Minibinder trials against PTS sugar transporter subunit IIA

The target was PTS sugar transporter subunit IIA from uncultured Mitsuokella sp.

Target sequence: MNGLLKGLNNYFYRKSHQMKINSRQSPSDSLLKYVTYCSNAIPVNQHQEKPAWQQAIQYACQPLLQGHFIVQSYIDRIIALLSRYGDYMILGKGVLLAQAKTKDGVLASSVALTLFRDPITMQSGKEIRCIICLAPQNQHDHLDFLALLLQKLNDAEWCKTLFNRSSQNELESFIWQSMDNS

Starting binder sequence: MSLTREEVRERIRELAEEAVRRLKERGYSGDEVAEGAKLKVEIRSIGLIAEYGPNAVPAVREAIDELLSR

The two are predicted to dock like this:
Amino acid sequence: MNGLLKGLNNYFYRKSHQMKINSRQSPSDSLLKYVTYCSNAIPVNQHQEKPAWQQAIQYACQPLLQGHFIVQSYIDRIIALLSRYGDYMILGKGVLLAQAKTKDGVLASSVALTLFRDPITMQSGKEIRCIICLAPQNQHDHLDFLALLLQKLNDAEWCKTLFNRSSQNELESFIWQSMDNS
Amino acid sequence: MSLTREEVRERIRELAEEAVRRLKERGYSGDEVAEGAKLKVEIRSIGLIAEYGPNAVPAVREAIDELLSR
């Protein structure tokens, strides 16, 4: 688990550094592994009878699953927790922090951020446009990253700019630039 | 002026009491309240960092450690 995944993280750092040697890109040790723009109003698989919000959670966590940072049981547990305990994962301003426990299926510490063009309506009726899938290997490693992100999310102008992104490239540029300006 | 370590711990206790109260209001009892309260506090305590800035991170870490260690 640790050696291979650590090597992949170092690989991403080196690629980022090589491509932007004159920029202040985040190092490959960054917990934020994937940024995704979803232009669909409803996630794929309309033939499945699952509510749209469950499909949105699966979609937002999928990059970490495909990258071998989590297993499917982690996503299933997040959905179960939201179904059982309600909207406590909603941080406000249209942002949901999707998290379960390490033992539920985390293989390596990681984060994925997904911005939805069209709002997702949760069971409570609250609308979200951003899902942050958080997979911590322990209970503190993510706090430094979240501190930075949550300060940005608490900034109304930053949120307005975030929600005005309209493509994958715009979103990636905005997020990576924001994380370098700490 | 930043929050003291004890002020953060008090805020986290308040979050825990609120979480228990709200879960009981929704009809949960026993282990469901304990499990749900810990989950809610863990995520809600991150809000203290948003409110008071990254200087609160060490105190929040300590308070979460104490809560989760029983």

All structures and binding outcomes here were computed, with no measured affinities behind them.

1. The binder swaps Ile43Ser in helix 2 and Leu68Ser in helix 3 decreased predicted affinity relative to the starting design, which remained the incumbent. Ile43 had rested against target Tyr88 and Met89, while Leu68 had only grazed target Gln139. The variant could not be placed reliably. A small polar serine probably suited the hydrophobic surface at position 43 poorly, although neither swap was tested alone.

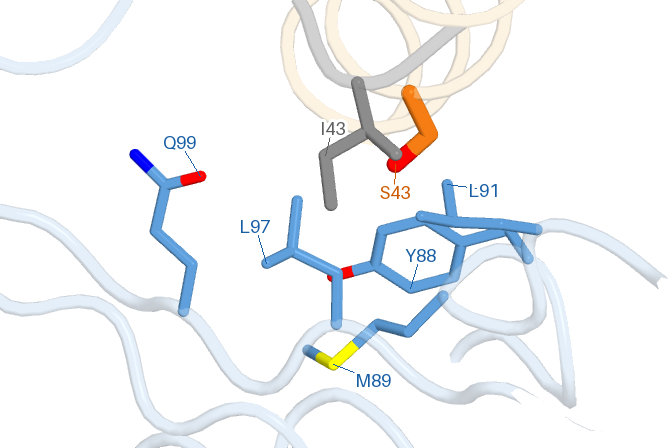
Ile43Ser near target Tyr88, Met89, Leu91 and Leu97, with the old side chain gray, the new one orange and target residues blue. Here and below, any dashes link polar atoms that lie close in one sampled model; some don't hold up in repeat predictions, and the text doesn't count them.

2. Ile46Val, in helix 2, was predicted to impair binding and was dropped. The isoleucine had touched target Leu146 and Leu150, and no dependable pose emerged with valine. In this background, a side chain one carbon smaller may have fitted those leucines too loosely.

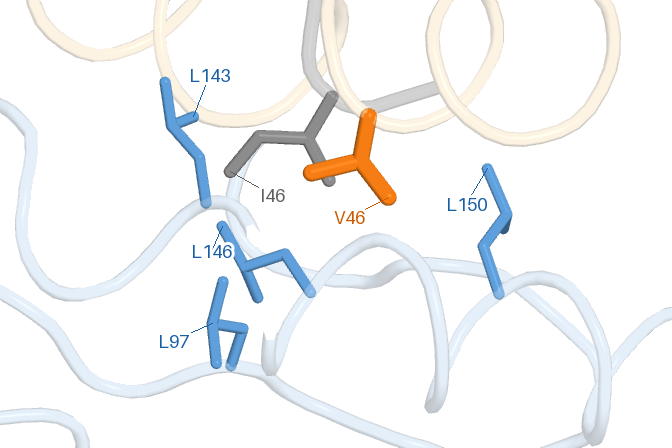
Ile46Val with target Leu97, Leu143, Leu146 and Leu150.

3. Arg44Met, in helix 2, left predicted affinity about the same, so the incumbent stayed. Arg44 had brushed target Tyr88, and methionine found no lasting partner. Elsewhere, binder Leu23 reached target Tyr88, binder Leu39 reached target Met89, and binder Glu35 formed a salt bridge with target Arg84, all without evident benefit.

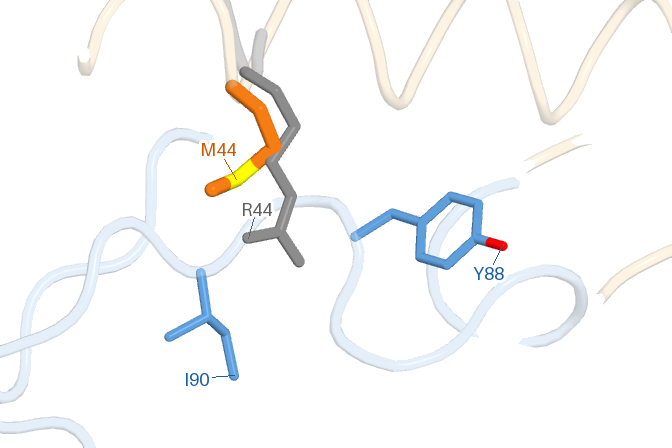
Arg44Met beside target Tyr88 and Ile90.

4. With Arg44Gly, predicted affinity increased greatly, and the variant became the incumbent. Glycine made no persistent contact itself, but binder Ala19 now met target Tyr88 and binder Glu35 met target Leu81. Binder Leu39 traded target Leu81 for Met89, and binder Ile46 left target Leu150. Since methionine had made little difference, the likely advantage was the removal of bulk rather than charge, perhaps letting Tyr88 settle between the binder's first two helices.

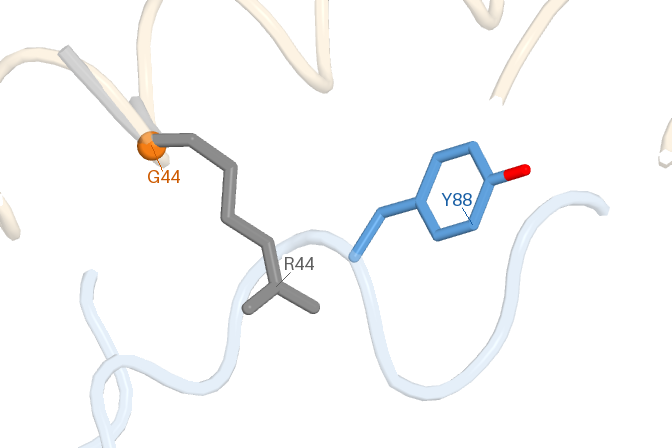
Arg44Gly beside target Tyr88.

5. Glu32Leu in helix 2 and Val57Ile in helix 3 were expected to give a much weaker binder and were discarded. Glu32 had formed a salt bridge with target Arg84 and a backbone hydrogen bond to target Tyr85; Val57 had lain against target Leu143. The variant's placement was uncertain. Leucine could not have preserved the charge pair, but crowding by the larger Ile57 was also possible.

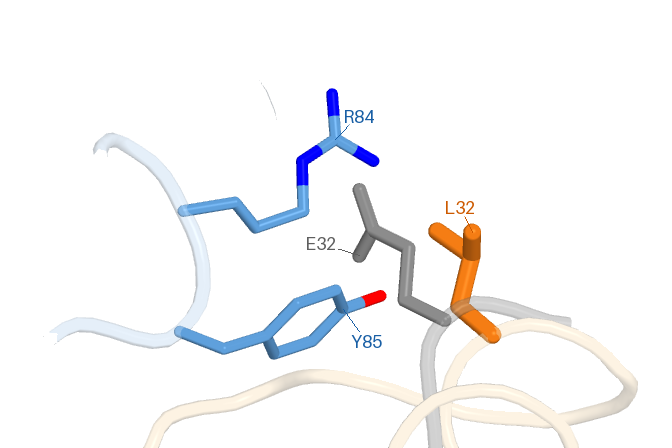
Glu32Leu near target Arg84 and Tyr85, with the variant laid onto the earlier design's pose.

6. Predicted affinity decreased sharply with Lys40Met in helix 2 and Arg61Thr in helix 3, and neither was kept. Lys40 had leaned on target Tyr88, and Arg61 on target His140. No trustworthy complex was obtained. Threonine may have been too short to reach the histidine, though its effect could not be separated from that of the methionine.

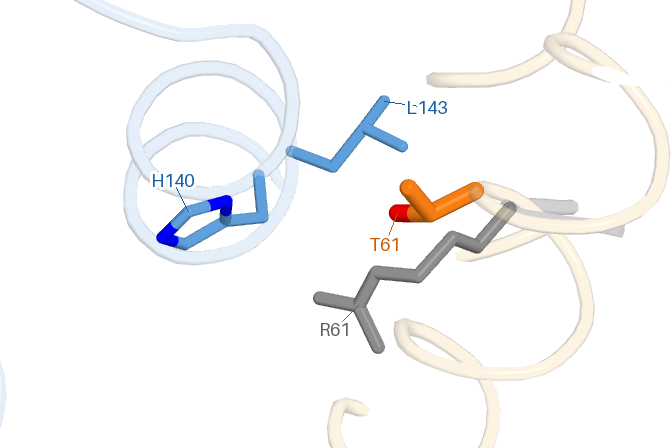
Arg61Thr near target His140 and Leu143.

7. Glu51Tyr, in helix 2, was predicted to impair binding, leaving the incumbent in place. Both side chains only skimmed target Asn154. Binder Ile46 regained target Leu150, while binder Ile43 lost target Leu91 and binder Ile49 lost target Leu143. The swapped residue's own contacts did not explain the result, which may have reflected this disturbed hydrophobic packing.

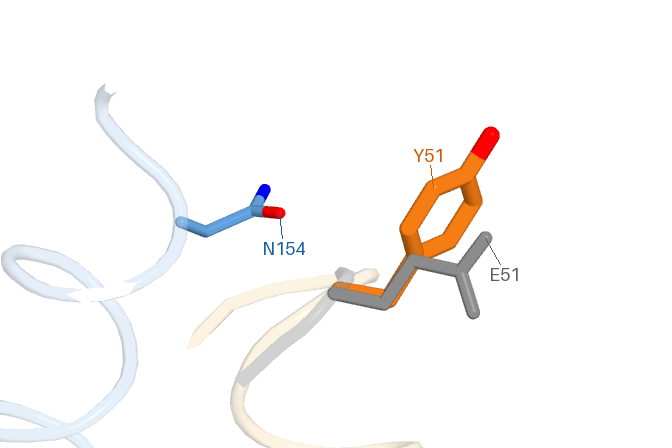
Glu51Tyr beside target Asn154.

8. Ala50Leu in helix 2, together with Arg61Gln, greatly decreased predicted affinity and was rejected. Ala50 had sat against target Leu150, its backbone hydrogen-bonded to target Asn154. In a shifted pose, Leu50 touched target Leu91, Leu150 and Leu153 but lacked that bond, and Gln61 gave up target His140 for a glancing contact with Leu143. Binder Glu35 and Ile49 also parted from target Leu81 and Leu143, respectively. Either the added bulk or the missing arginine could have displaced the binder.

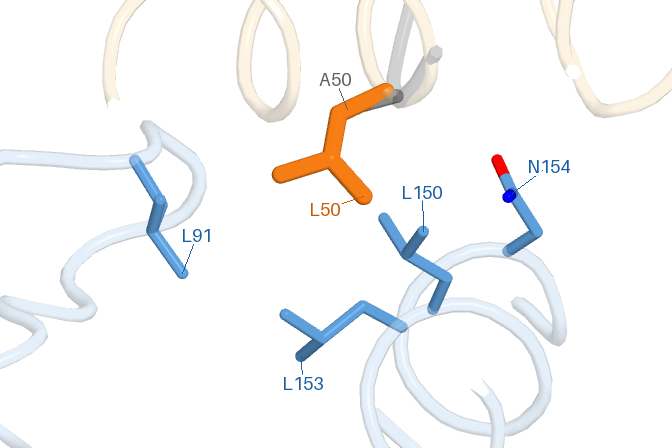
Ala50Leu among target Leu91, Leu150, Leu153 and Asn154, with the old binder laid onto the new pose.

9. The variant with Arg22Glu in helix 1 and Ile46Val was expected to be a stronger binder and became the incumbent. Where Arg22 had scarcely reached target Tyr88, Glu22 hydrogen-bonded to it; a carboxylate is a good acceptor for a tyrosine hydroxyl. Val46 kept the isoleucine's contacts with target Leu97 and Leu146 and added Leu91. The setback in trial 2 made Glu22 a tempting explanation, but Gly44 was now present and position 46 had different neighbours, so either swap could have helped.

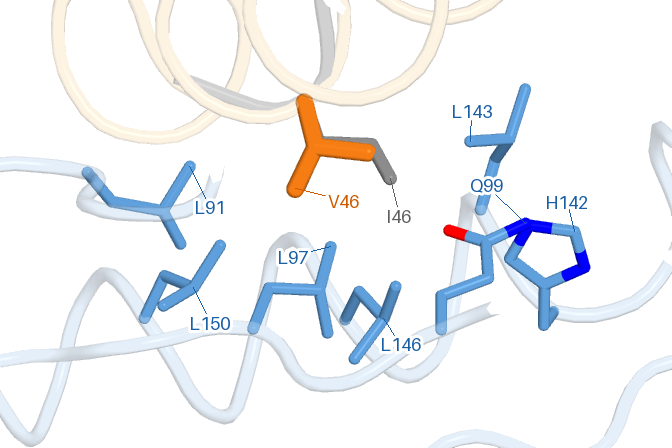
Ile46Val among target Leu91, Leu97, Leu146 and nearby residues.

10. Tyr28Phe, in a loop, and Arg61Asn were predicted to impair binding severely and were not retained. Phe28 still lay against target Arg84 but, lacking a hydroxyl, lost the hydrogen bond to its backbone. The binder moved, and Asn61 left target His140 to touch Leu5 and hydrogen-bond to its backbone. Binder Ala19 and Glu22 lost their hold on target Tyr88, as did binder Glu35 on target Leu81. Each swap plausibly removed an anchor.

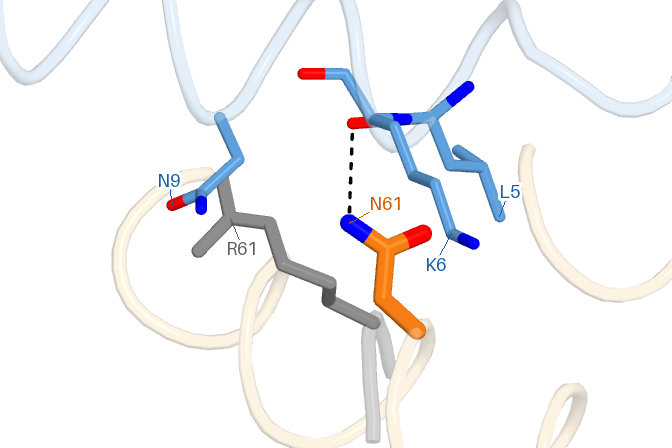
Arg61Asn near target Leu5, Lys6 and Asn9, with the old binder laid onto the new pose.

11. Ile43Val, with Ile64Arg in helix 3, increased predicted affinity, and both were carried into the new incumbent. Val43 preserved the isoleucine's contacts with target Tyr88, Met89, Leu91 and Leu97. Ile64 had lacked a stable partner, whereas Arg64 hydrogen-bonded to the backbone and side chain of target Gln139 and lay along target Leu143. Its long stem and polar tip seemed the likelier source of the gain, although the trial did not isolate it.

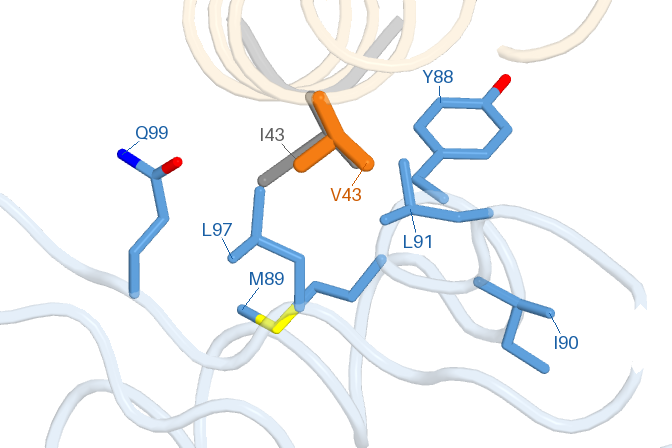
Ile43Val among target Tyr88, Met89, Leu91 and Leu97.

12. A much weaker binder was expected from Arg61Asn combined with Arg70Tyr at the C-terminus, so the incumbent stood. Asn61 still touched target His140 but could not replace the arginine's salt bridge with target Asp144. Neither residue at position 70 engaged the target steadily. Binder Val43 and Val46 lost target Leu91, though Val46 gained Leu150, and binder Arg64 lost its bond to the target Gln139 side chain. The missing charge pair may have loosened the surrounding interface.

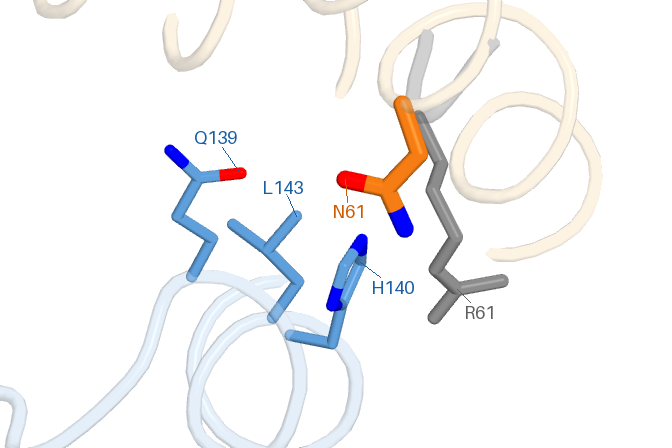
Arg61Asn near target Gln139, His140 and Leu143, with the old binder laid onto the new pose.

13. Gly44Met decreased predicted affinity, and glycine was kept. Unlike glycine, methionine pressed against target Tyr88, but binder Ala19, Glu22 and Leu23 all lost interactions with that tyrosine. New contacts from binder Pro54 to target Gln151 and from binder Arg61 to target Leu143 apparently did not compensate. Together with trial 4, this suggested that a long side chain here kept Tyr88 away from helix 1.

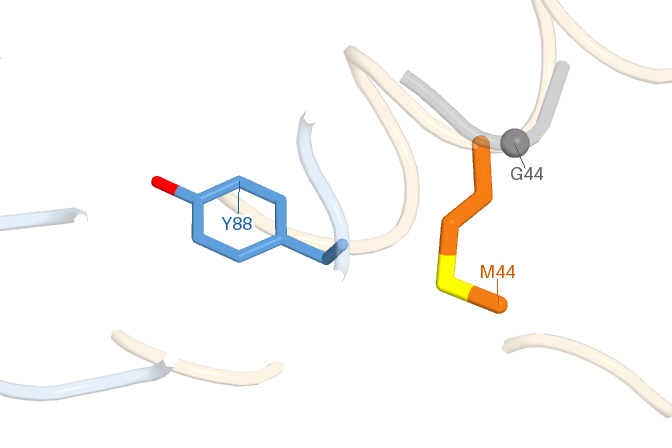
Gly44Met beside target Tyr88.

14. Lys40Trp and Arg64Ser were predicted to impair binding greatly and were set aside. Lys40 had flanked target Tyr88, and Arg64 had engaged target Gln139 and Leu143. The variant had no convincing bound arrangement. Tryptophan might have crowded the tyrosine, and serine was probably too short to stand in for arginine.

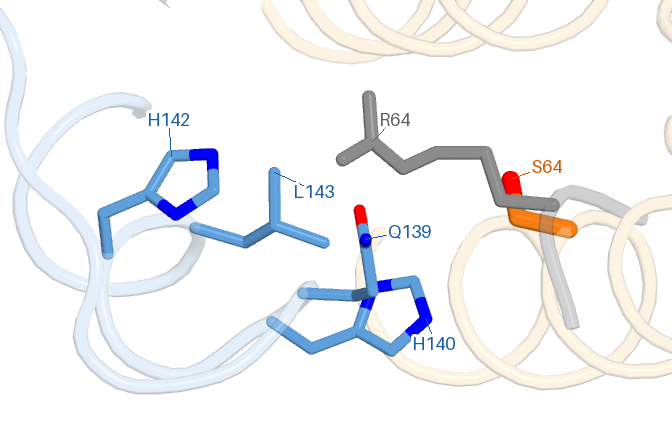
Arg64Ser near target Gln139, His140, His142 and Leu143.

15. Arg70Tyr alone was expected to make a weaker binder and was not adopted. The arginine had held no consistent contact; tyrosine hydrogen-bonded to target Lys101 and rested on Gln139. Binder Leu39 also gained target Leu81, and binder Lys40 bonded to the backbone of target Tyr85. However, binder Ala19, Glu22 and Leu23 lost their grip on target Tyr88, which seemingly mattered more. The steeper decline in trial 12 implied that Arg61Asn had carried a cost of its own.

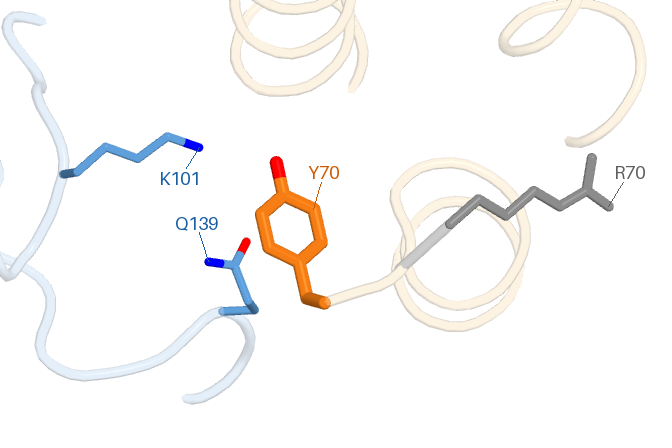
Arg70Tyr near target Lys101 and Gln139, with the old binder laid onto the new pose.

16. Predicted affinity was essentially unchanged by Pro54Leu in helix 3, and the incumbent was retained. Proline had lightly touched target Ala147 and Gln151, while leucine sat more firmly on Ala147. That may have been offset by the loss of hydrogen bonds from the binder Ala50 backbone to target Asn154 and from binder Arg64 to the target Gln139 side chain.

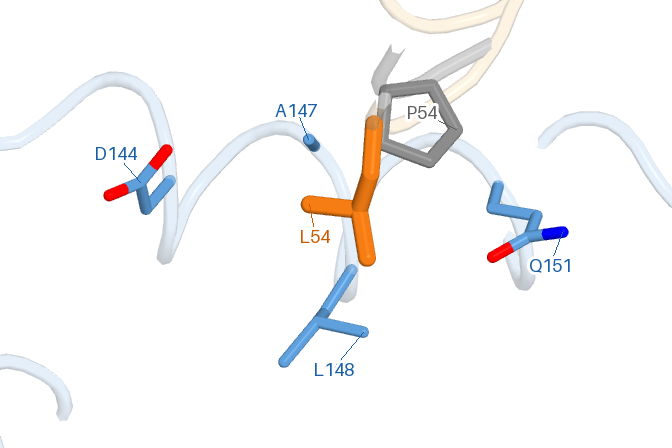
Pro54Leu near target Asp144, Ala147, Leu148 and Gln151.

17. Arg26Glu in helix 1 and Arg64Lys brought a large decrease in predicted affinity and were dropped. Arg26 had made marginal contact with target Arg84, and Glu26 formed no lasting pair with it despite the opposite charge. Lys64 kept only the hydrogen bond to the target Gln139 backbone, suggesting that positive charge alone could not replace arginine's broad guanidinium group. The interactions of binder Ala19, Glu22 and Leu23 with target Tyr88 also disappeared, and either swap could have been responsible.

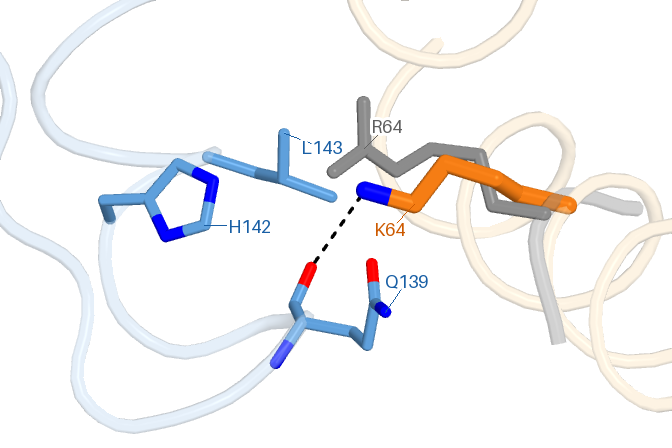
Arg64Lys near target Gln139, His142 and Leu143.

18. Ala19Ile in helix 1 and Lys38Ile in helix 2 were predicted to impair binding substantially, so neither was taken up. Ala19 had nestled against target Tyr88, but Ile19 had no stable contact, and binder Glu22 and Leu23 lost their interactions with the tyrosine too. Target Leu81 exchanged binder Glu35 for Leu39. Position 38 hardly touched target Lys101 in either design, making excess bulk at position 19 the more plausible, though unproven, cause.

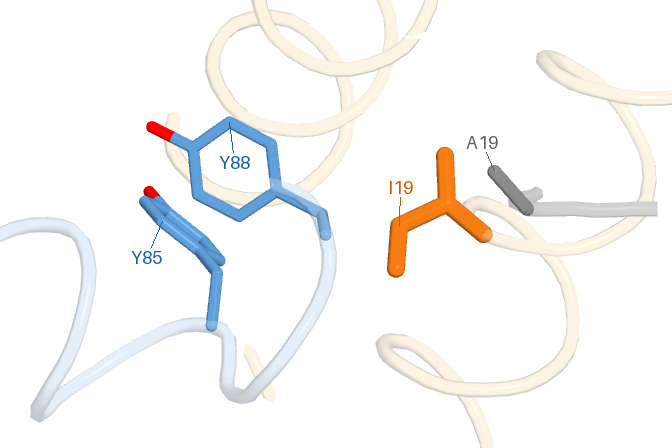
Ala19Ile near target Tyr85 and Tyr88.

The best design overall was the incumbent from trial 11, carrying Arg22Glu, Ile43Val, Arg44Gly, Ile46Val and Ile64Arg. It was expected to be a much stronger binder than the starting design, and its interface was modelled with confidence.

Final binder sequence: MSLTREEVRERIRELAEEAVRELKERGYSGDEVAEGAKLKVEVGSVGLIAEYGPNAVPAVREARDELLSR

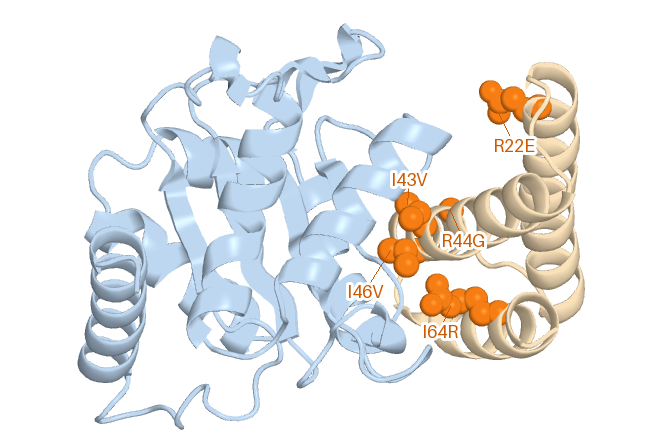
The whole final complex, with the target pale blue, the binder pale orange and side chains that differ from the start as orange spheres.

The predictions favored a binder that enclosed target Tyr88 while leaving it room. On the binder, that meant a small Ala19, a hydrogen-bond acceptor at Glu22, packing from Leu23, Leu39 and Lys40, and glycine at position 44. Compact hydrophobic residues suited the rest of helix 2: Val43 and Val46 covered target Met89, Leu91, Leu97 and Leu146, Ile49 met target Leu143 and Ala147, and Ala50 fitted against target Leu150. Valine at 46 depended on context, having lowered predicted affinity in the starting design.

On either side, the predictions favored complementary charges and hydrogen bonds. Binder Glu32 and Glu35 paired with target Arg84, Glu35 also paired with target Arg77, and binder Tyr28 bonded to the Arg84 backbone. On helix 3, long arginines at 61 and 64 reached target His140, Asp144 and Gln139, with binder Val57 resting on target Leu143.

The predictions argued against long side chains at binder position 44 and tyrosine at 51 or 70. Paired swaps also cautioned, less conclusively, against bulk at 19, 40 or 50, serine at 43, and replacing Tyr28, Glu32, Arg61 or Arg64. New contacts elsewhere never made up for separating helix 1 from target Tyr88.